Exploring side-chain changes in a minibinder against an actinomycete protein

The target is a pyridoxamine 5'-phosphate oxidase N-terminal domain-containing protein from Actinomycetes.

Target sequence: MDDTWTRVGDEDFVSLTTFRRNGIPVATPVWVAHSGDGSLVVTTPTGSGKVKRLRHNPEVELRPCSRRGTVPEGAPVVLGRAVVEESAETEAHAHRILAAKYKLQFRLVMGIERVMRRGHTDRVILRITPRG

Starting binder sequence: MSEEIKDLIKFYFDMWVFESLDEMDDDDMTDEEREEAYEELKKKYQKEFNNFIKEYGDDGIKYILDN

Here is the predicted structure of the unmutated complex.
Amino acid sequence: MDDTWTRVGDEDFVSLTTFRRNGIPVATPVWVAHSGDGSLVVTTPTGSGKVKRLRHNPEVELRPCSRRGTVPEGAPVVLGRAVVEESAETEAHAHRILAAKYKLQFRLVMGIERVMRRGHTDRVILRITPRG
Amino acid sequence: MSEEIKDLIKFYFDMWVFESLDEMDDDDMTDEEREEAYEELKKKYQKEFNNFIKEYGDDGIKYILDN
């Protein structure tokens, strides 16, 4: 695992790029965490465009960004491949990892979601590994 | 309610601007349509944030964090 992979997984926010069927990139800011096995984990709603796009093309790009998705000039582009993991067990494990990284932010955000979405937004986990 | 907590609540709604925009995405959405949707979603979630702050106060936040 090279230094840029380690650094991108340590960022507060990452701009995660996935690709439409026609190759057009779509970037969204995400929380991200190292899972400890060399992969990164991201939680996302099941209905997200990210999930739809990964069905066609598992290749992703990661860039550090602000919480609003602004990528700083000169930011590295980190190449990855994402697999969508849908089990409740995988979700719980990844959410423990994310809770450890984001602490109060994670607890409050997920708690608000539970209340606002009547207890549940169905989520999946993106497991991302290096490529290239 | 502390400013730190308000900022985290605001973050929740800002996050859903991007998630809702992503849910709307398809191969045919133009950049103009995406930008228009983004501006409308910002307005929507600003209203939802304001309503949440009015409804949930300090007691509601304590409930959320305890559960």
């Amino acid at each position: 695992m090279d230094d840029t992979w380690t650094r991108v997984g340590d960022e507060d926010f990452v701009s995660l790029t996935t690709f439409r069927r026609n190759g057009i990139p779509v970037a969204t800011p995400v929380w991200v965490a190292h899972s400890g096995d060399g992969s990164l984990v991201v939680t996302t709603p099941t209905g997200s465009g990210k999930v739809k796009r990964l069905r066609h093309n598992p290749e992703v790009e990661l860039r550090p960004c602000s919480r609003r998705g602004t990528v700083p000039e000169g930011a590295p582009v980190v190449l990855g491949r994402a697999v969508v993991e849908e089990s409740a067990e995988t979700e719980a494990h990844a959410h423990r990892i994310l809770a450890a990284k984001y602490k109060l932010q994670f607890r409050l955000v997920m708690g608000i979601e539970r209340v606002m979405r009547r207890g549940h937004t169905d989520r999946v986990i993106l497991r991302i590994t290096p490529r290239g | 309610m502390s400013e730190e907590i308000k900022d985290l609540i605001k973050f929740y709604f800002d996050m859903w601007v991007f998630e809702s925009l992503d849910e709307m995405d398809d191969d045919d959405m133009t950049d103009e349509e995406r930008e228009e949707a983004y501006e409308e979603l910002k307005k929507k979630y600003q209203k939802e944030f304001n309503n949440f702050i009015k409804e949930y106060g300090d007691d509601g936040i304590k409930y959320i964090l305890d559960n």

All structures and outcomes here are computational predictions, not measurements.

Trial 1. Ile9Ala is compared with the template, the best design so far and initially the starting binder, and its predicted binding is far worse. In the binder's first helix, Ile9 rests against target Ile112, whereas alanine makes no lasting contact. The salt bridge from binder Asp7 to target Arg67 also disappears, suggesting that this hydrophobic contact helps seat the helix.

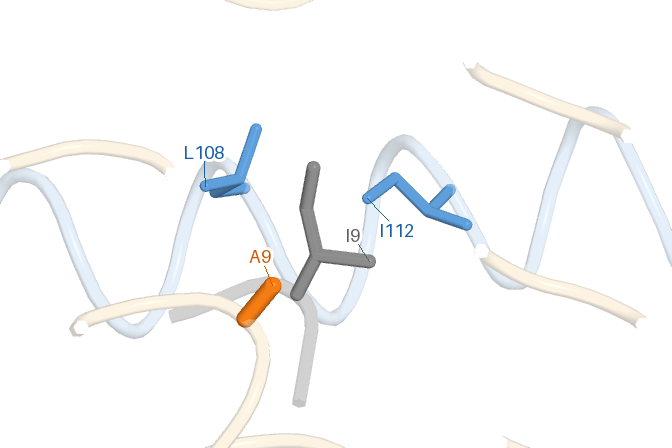
Ile9Ala beside target Leu108 and Ile112, with the old side chain gray, the new one orange and target residues blue. In every panel, a dashed line is a polar contact in that particular model; the text goes by what most predictions agree on, which may be fewer bonds.

Trial 2. For Asp25Val, the predicted binding outlook is strongly negative. Asp25, in the loop after the first helix, forms salt bridges with target Arg20 and Arg53 and a backbone hydrogen bond to target Lys52. Valine only grazes the two arginines and target Val26, and its uncharged side chain probably suits this basic patch poorly.

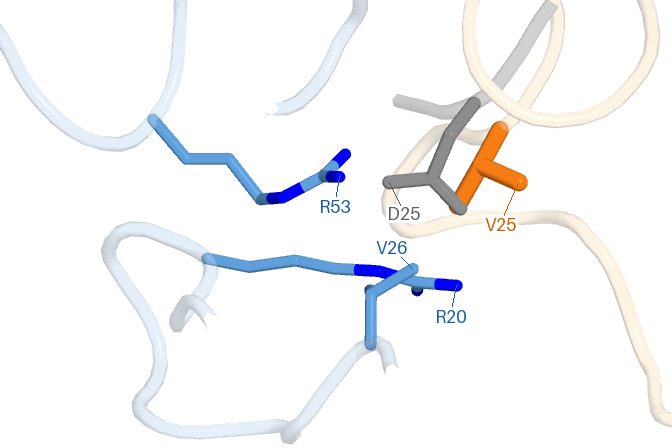
Asp25Val with target Arg20, Val26 and Arg53.

Trial 3. Predicted binding strength for Ile5Met/Glu32Lys/Tyr45Ala is higher than for the template. Met5 touches target Leu108 more lightly than Ile5 does. In the second helix, position 32 has no steady contact either way, and Ala45 gives up tyrosine's faint contact with target Arg117. Elsewhere, binder Glu19 gains a salt bridge to target Arg123 and binder Ile61 meets target Leu108, while binder Trp16 loses packing. These shifts may account for the gain, but no single change can be credited. All three enter the template.

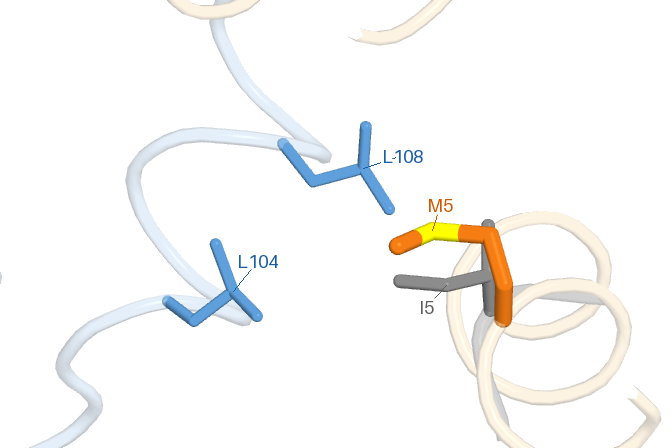
Ile5Met with target Leu104 and Leu108.

Trial 4. Introducing Leu8Glu/Asp22Tyr/Phe52Trp is predicted to impair binding severely. Glu8 trades leucine's packing against target Leu104, Gln105 and Leu108 for a salt bridge to target Arg67. Tyr22, at the end of the first helix, lies against target Val26 and Thr28 but lacks aspartate's salt bridges to target Lys50 and Arg53. Trp52 loses phenylalanine's contacts with target Ile112 and Met116. The binder shifts position, and any of these losses could contribute.

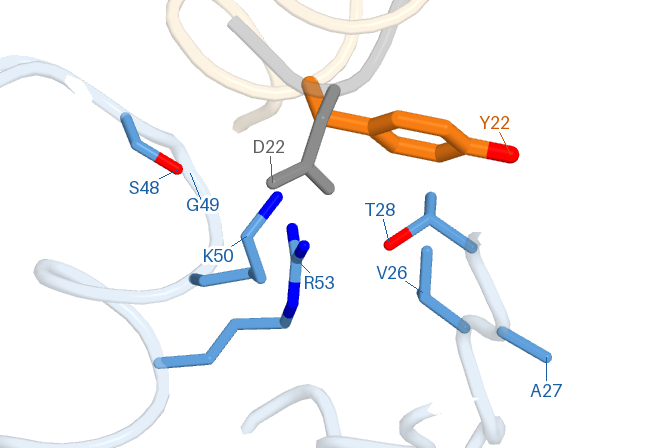
Asp22Tyr with target Val26, Thr28, Gly49, Lys50 and Arg53.

Trial 5. Ile9Pro falls far below the template in predicted binding. Like alanine, proline loses the contact with target Ile112, and binder Asp7 again parts from target Arg67. Proline also lacks the backbone amide hydrogen needed within a helix, which may add strain.

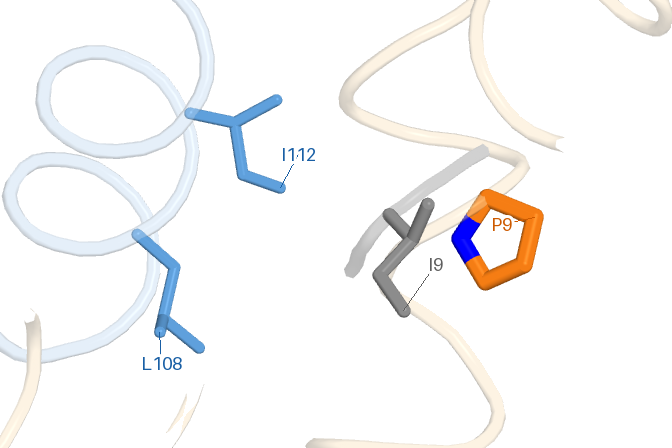
Ile9Pro with target Leu108 and Ile112.

Trial 6. Ile9Val is flagged as probably neutral for predicted affinity. Valine is smaller than isoleucine but still reaches target Ile112. Taken with alanine and proline, this suggests that position 9 needs enough hydrophobic bulk to keep that contact. The template retains Ile9.

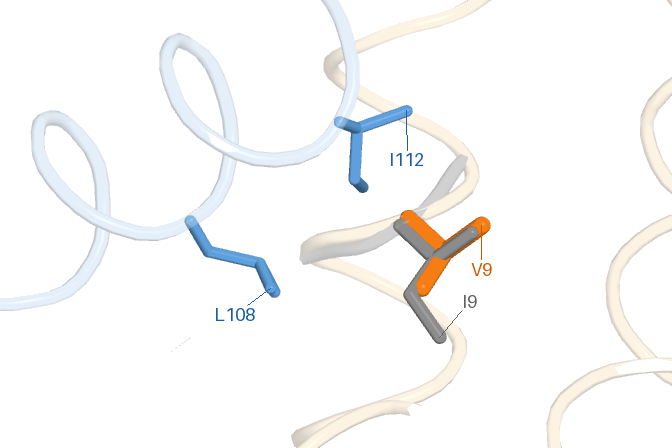
Ile9Val with target Leu108 and Ile112.

Trial 7. Set against the template, Leu8Phe/Asp22Tyr/Asp27Lys is predicted to bind far worse. The model cannot place this binder reliably, so its contacts are unknown. In the template, Asp22 pairs with target Lys50 and Arg53, and Asp27 sits by target Arg21. Removing both negative charges and adding a positive one plausibly disfavors this basic surface, though the bulkier Phe8 may also matter.

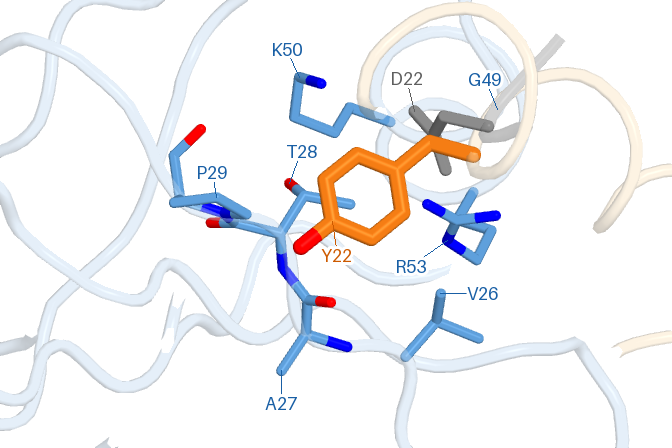
Asp22Tyr, with the variant overlaid on the template's pose, near target Thr28, Gly49, Lys50 and Arg53.

Trial 8. The computed binding outlook for Phe18Asp/Asp26Glu/Asn67Asp is about neutral. Asp18 keeps phenylalanine's contact with target Pro29 but loses the one with target Arg68. Glu26 preserves a backbone hydrogen bond to target Arg20, and the terminal Asp67 drops a marginal contact with target Arg114. The aromatic ring at position 18 seems dispensable in this combination, which is not carried forward.

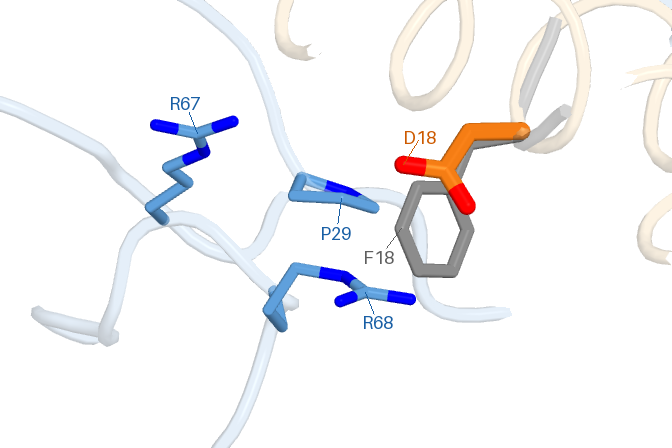
Phe18Asp with target Pro29, Arg67 and Arg68.

Trial 9. Modelled binding strength for Asp22Asn is far lower than for the template. Asparagine is nearly the same size as aspartate but uncharged. It hydrogen-bonds to target Thr28 and Arg53, yet loses the salt bridges to target Lys50 and Arg53 and the hydrogen bonds to the backbone of target Gly49 and Lys50. Binder Asp25 also loses its bond to target Lys52. This lone change suggests that the carboxylate anchors the region.

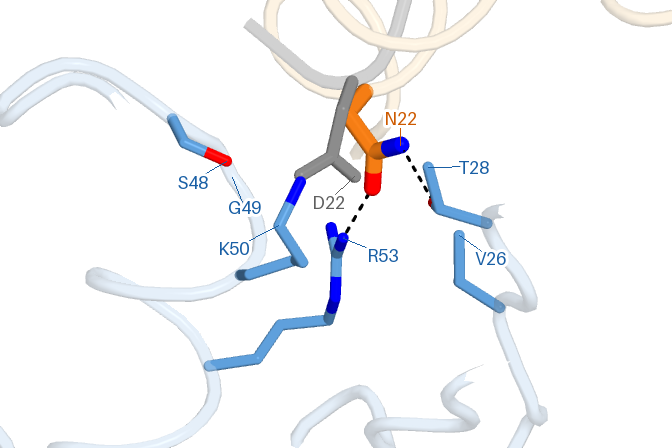
Asp22Asn with target Thr28, Gly49, Lys50 and Arg53.

Trial 10. In this binder, Phe13Leu/Asp22Glu/Asp27Leu greatly weakens predicted binding. Glu22 keeps aspartate's salt bridges and hydrogen bonds. However, Leu13 loses the ring's contact with target Met116, and Leu27 loses the hydrogen bond to the backbone of target Arg21, only brushing target Arg20. Binder Leu8 and Ile9 also part from target Leu108 and Ile112, respectively. Keeping the charge at position 22 does not appear sufficient.

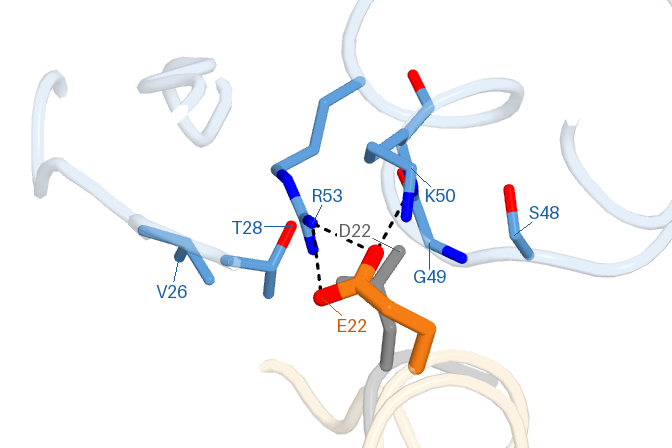
Asp22Glu with target Thr28, Ser48, Gly49, Lys50 and Arg53.

Trial 11. Leu8Val/Asp25Glu/Met29Thr underperforms the template in predicted binding. The shorter Val8 no longer reaches target Leu104. Glu25 keeps the salt bridge to target Arg20 and meets target Val26, but loses the links to target Arg53 and Lys52. Thr29 retains a backbone hydrogen bond to target Arg20, so positions 8 and 25 are the likelier causes.

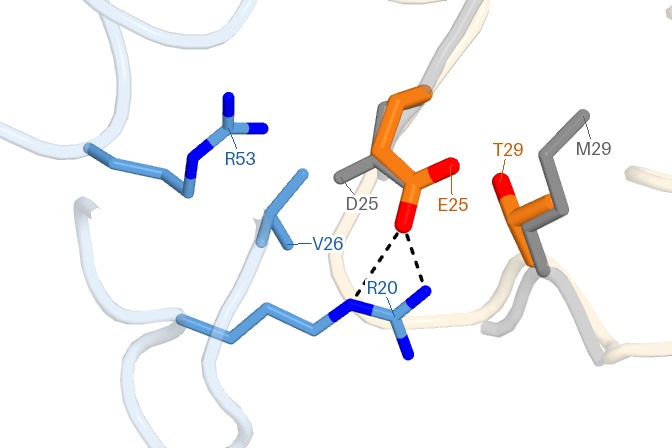
Asp25Glu and Met29Thr with target Arg20, Val26 and Arg53.

Trial 12. Phe11Leu is flagged for a predicted affinity gain. Midway along the first helix, leucine keeps the contacts with target Phe13, Arg67, Gln105 and Val109, while giving up target Trp31. A smaller, nonaromatic side chain may fit this site more comfortably, although the contacts alone do not explain the gain. Leu11 joins the template.

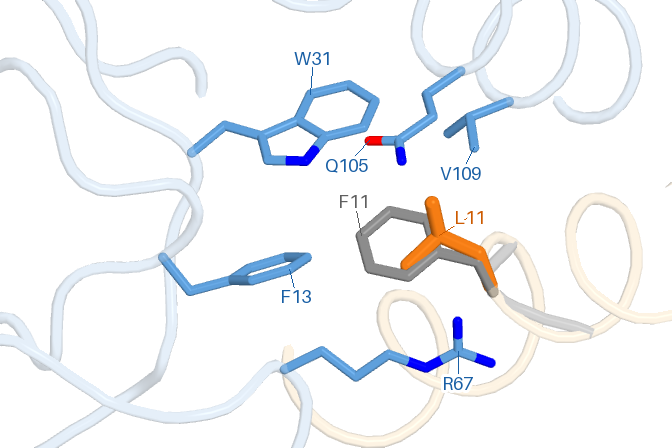
Phe11Leu with target Phe13, Trp31, Arg67, Gln105 and Val109.

Trial 13. Compared with the template, Asp27Glu has roughly equivalent predicted binding. The longer loop side chain keeps the hydrogen bond to the backbone of target Arg21, adds one to the backbone of target Asn22, and leans against target Arg20. These extra contacts bring no clear benefit, so Asp27 stays.

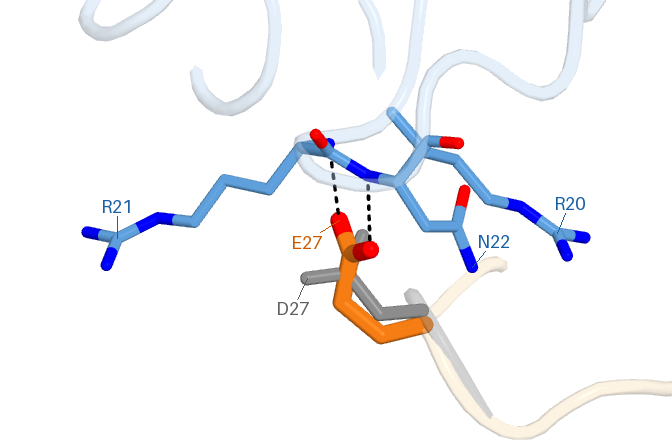
Asp27Glu with target Arg20, Arg21 and Asn22.

Trial 14. For Phe13Leu/Glu19Met/Asp25Ala, the modelled binding outlook is very poor. Leu13 contacts target Ile112 instead of Met116. Met19 loses glutamate's contact with target Pro45 and its salt bridge to target Arg123, while Ala25 loses all of aspartate's links. The binder settles in a different position. Removing Asp25 may be enough to explain this, as with valine, but the other changes could contribute.

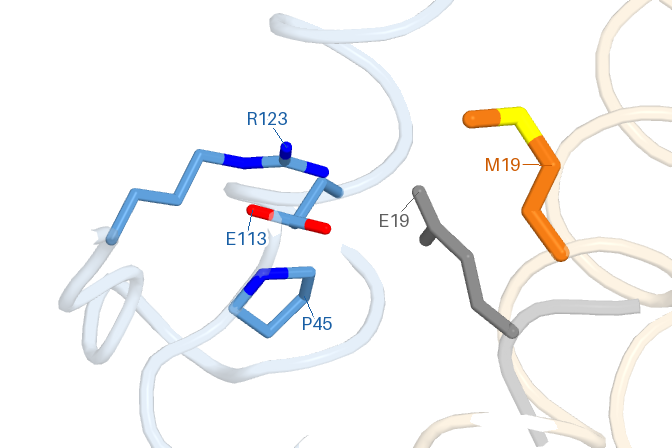
Glu19Met with target Pro45, Glu113 and Arg123.

Trial 15. Asp7Phe/Leu8Phe/Asp22Glu has lower predicted binding strength than the template. Phe7 replaces a salt bridge to target Arg67 with simple packing. Phe8 keeps leucine's partners, and Glu22 keeps its salt bridges while adding a hydrogen bond to target Ser48. The lost charge pair is one plausible cause. Binder Phe13 and Ile61 also lose their contacts with target Met116 and Leu108, respectively.

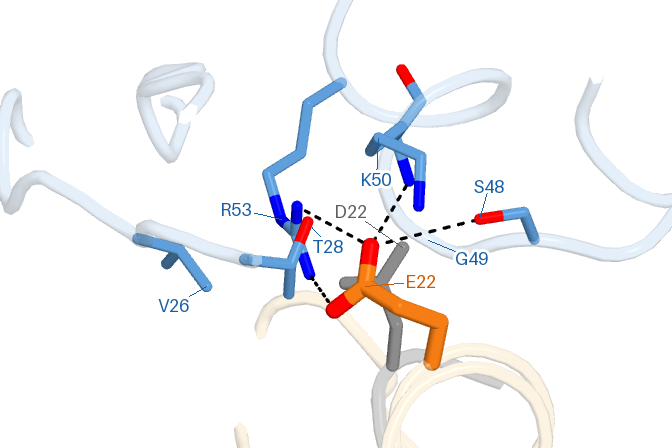
Asp22Glu with target Thr28, Ser48, Gly49, Lys50 and Arg53.

Trial 16. Introducing Asp14Glu/Glu19Asp/Asn67Ser has little effect on predicted binding. In the first helix, Glu14 still pairs with target Arg67 and Arg68. Asp19 still pairs with target Arg123 and remains near the like-charged target Glu113. Ser67, like asparagine, only skims target Arg114. Preserving the charge pairs probably explains the tolerance, and the template is unchanged.

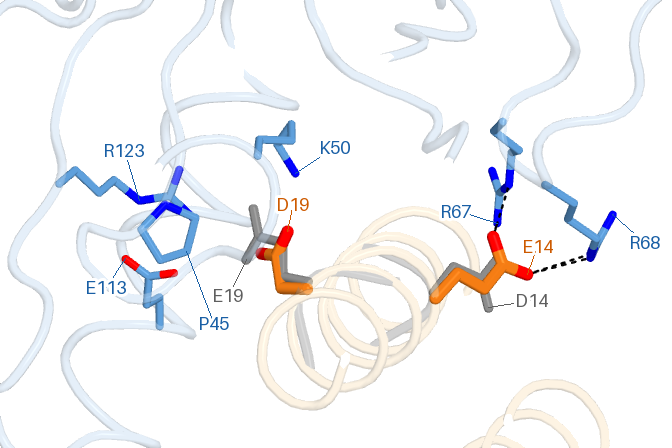
Glu19Asp and Asp14Glu with target Pro45, Arg67, Arg68, Glu113 and Arg123.

Trial 17. Trp16Gln roughly matches the template in predicted binding. Although tryptophan lies against the target in the starting design, in the template it makes only glancing contact with target Arg117, as glutamine does. The large ring seems to add little here. The change is not adopted.

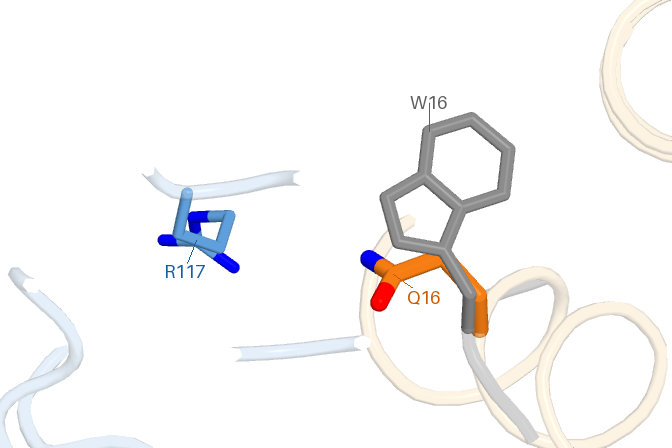
Trp16Gln with target Arg117.

Trial 18. Asp14Glu alone is flagged as unlikely to alter predicted affinity. Both acids form salt bridges with target Arg67 and Arg68, and glutamate adds some packing against Arg68. Long, flexible arginines can probably accommodate either length. The template keeps Asp14.

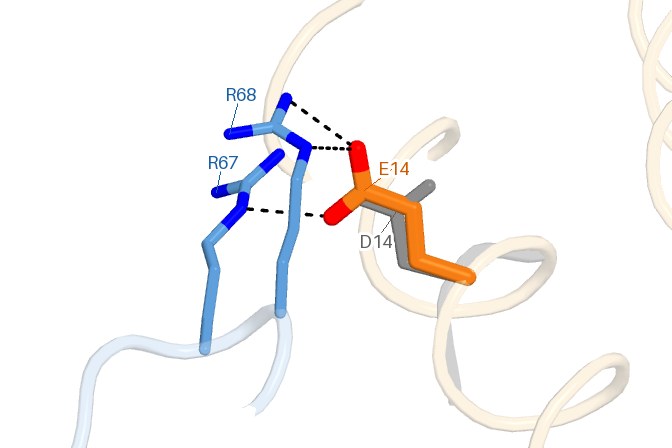
Asp14Glu with target Arg67 and Arg68.

Trial 19. Judged against the template, Asn67Ser alone is predicted to bind about equally well. Either residue at the binder's C-terminus makes only slight contact with target Arg114, suggesting that this position contributes little. Asn67 stays.

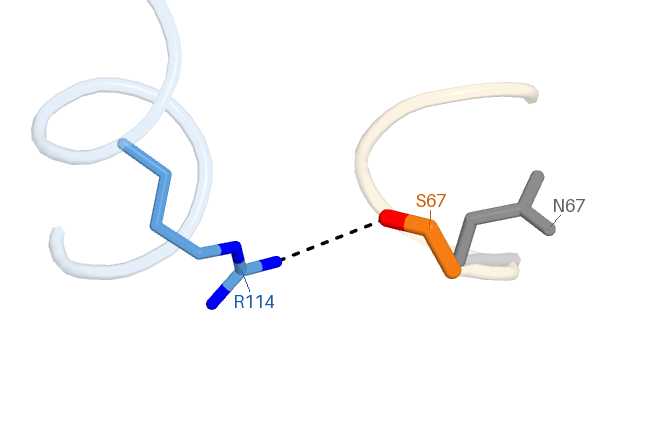
Asn67Ser with target Arg114.

The best design overall is the template from trial 12, carrying Ile5Met/Phe11Leu/Glu32Lys/Tyr45Ala. It is predicted to bind better than the starting design, and its interface is modelled with confidence.

Final binder sequence: MSEEMKDLIKLYFDMWVFESLDEMDDDDMTDKEREEAYEELKKKAQKEFNNFIKEYGDDGIKYILDN

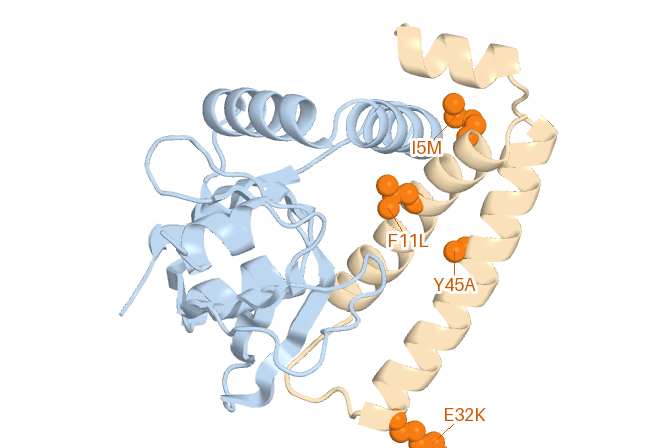
The whole final complex, with the target pale blue, the binder pale orange and side chains that differ from the start as orange spheres.

For this target, the predictions favor a binder that combines acidic anchors with hydrophobic packing. The clearest anchors are binder Asp22, facing target Lys50 and Arg53, and binder Asp25, facing target Arg20 and Arg53. Aspartate is the best-supported choice at both, since glutamate appears there only in combinations that fare worse. Binder Asp7 and positions 14 and 19 supply further salt bridges to target arginines, and either acid appears acceptable at 14, 19 and 27.

On the hydrophobic side, the predictions favor isoleucine or valine at binder position 9, against target Ile112, and leucine over phenylalanine at position 11. Binder Leu8, Phe13 and Phe52 cover target Leu104, Leu108, Ile112 and Met116 and seem worth keeping, though none is changed alone. Binder positions 16, 18, 26 and 67 tolerate the replacements tried. The predictions argue against neutralizing Asp22 or Asp25, placing alanine or proline at position 9, and assuming that extra contacts mean a better design.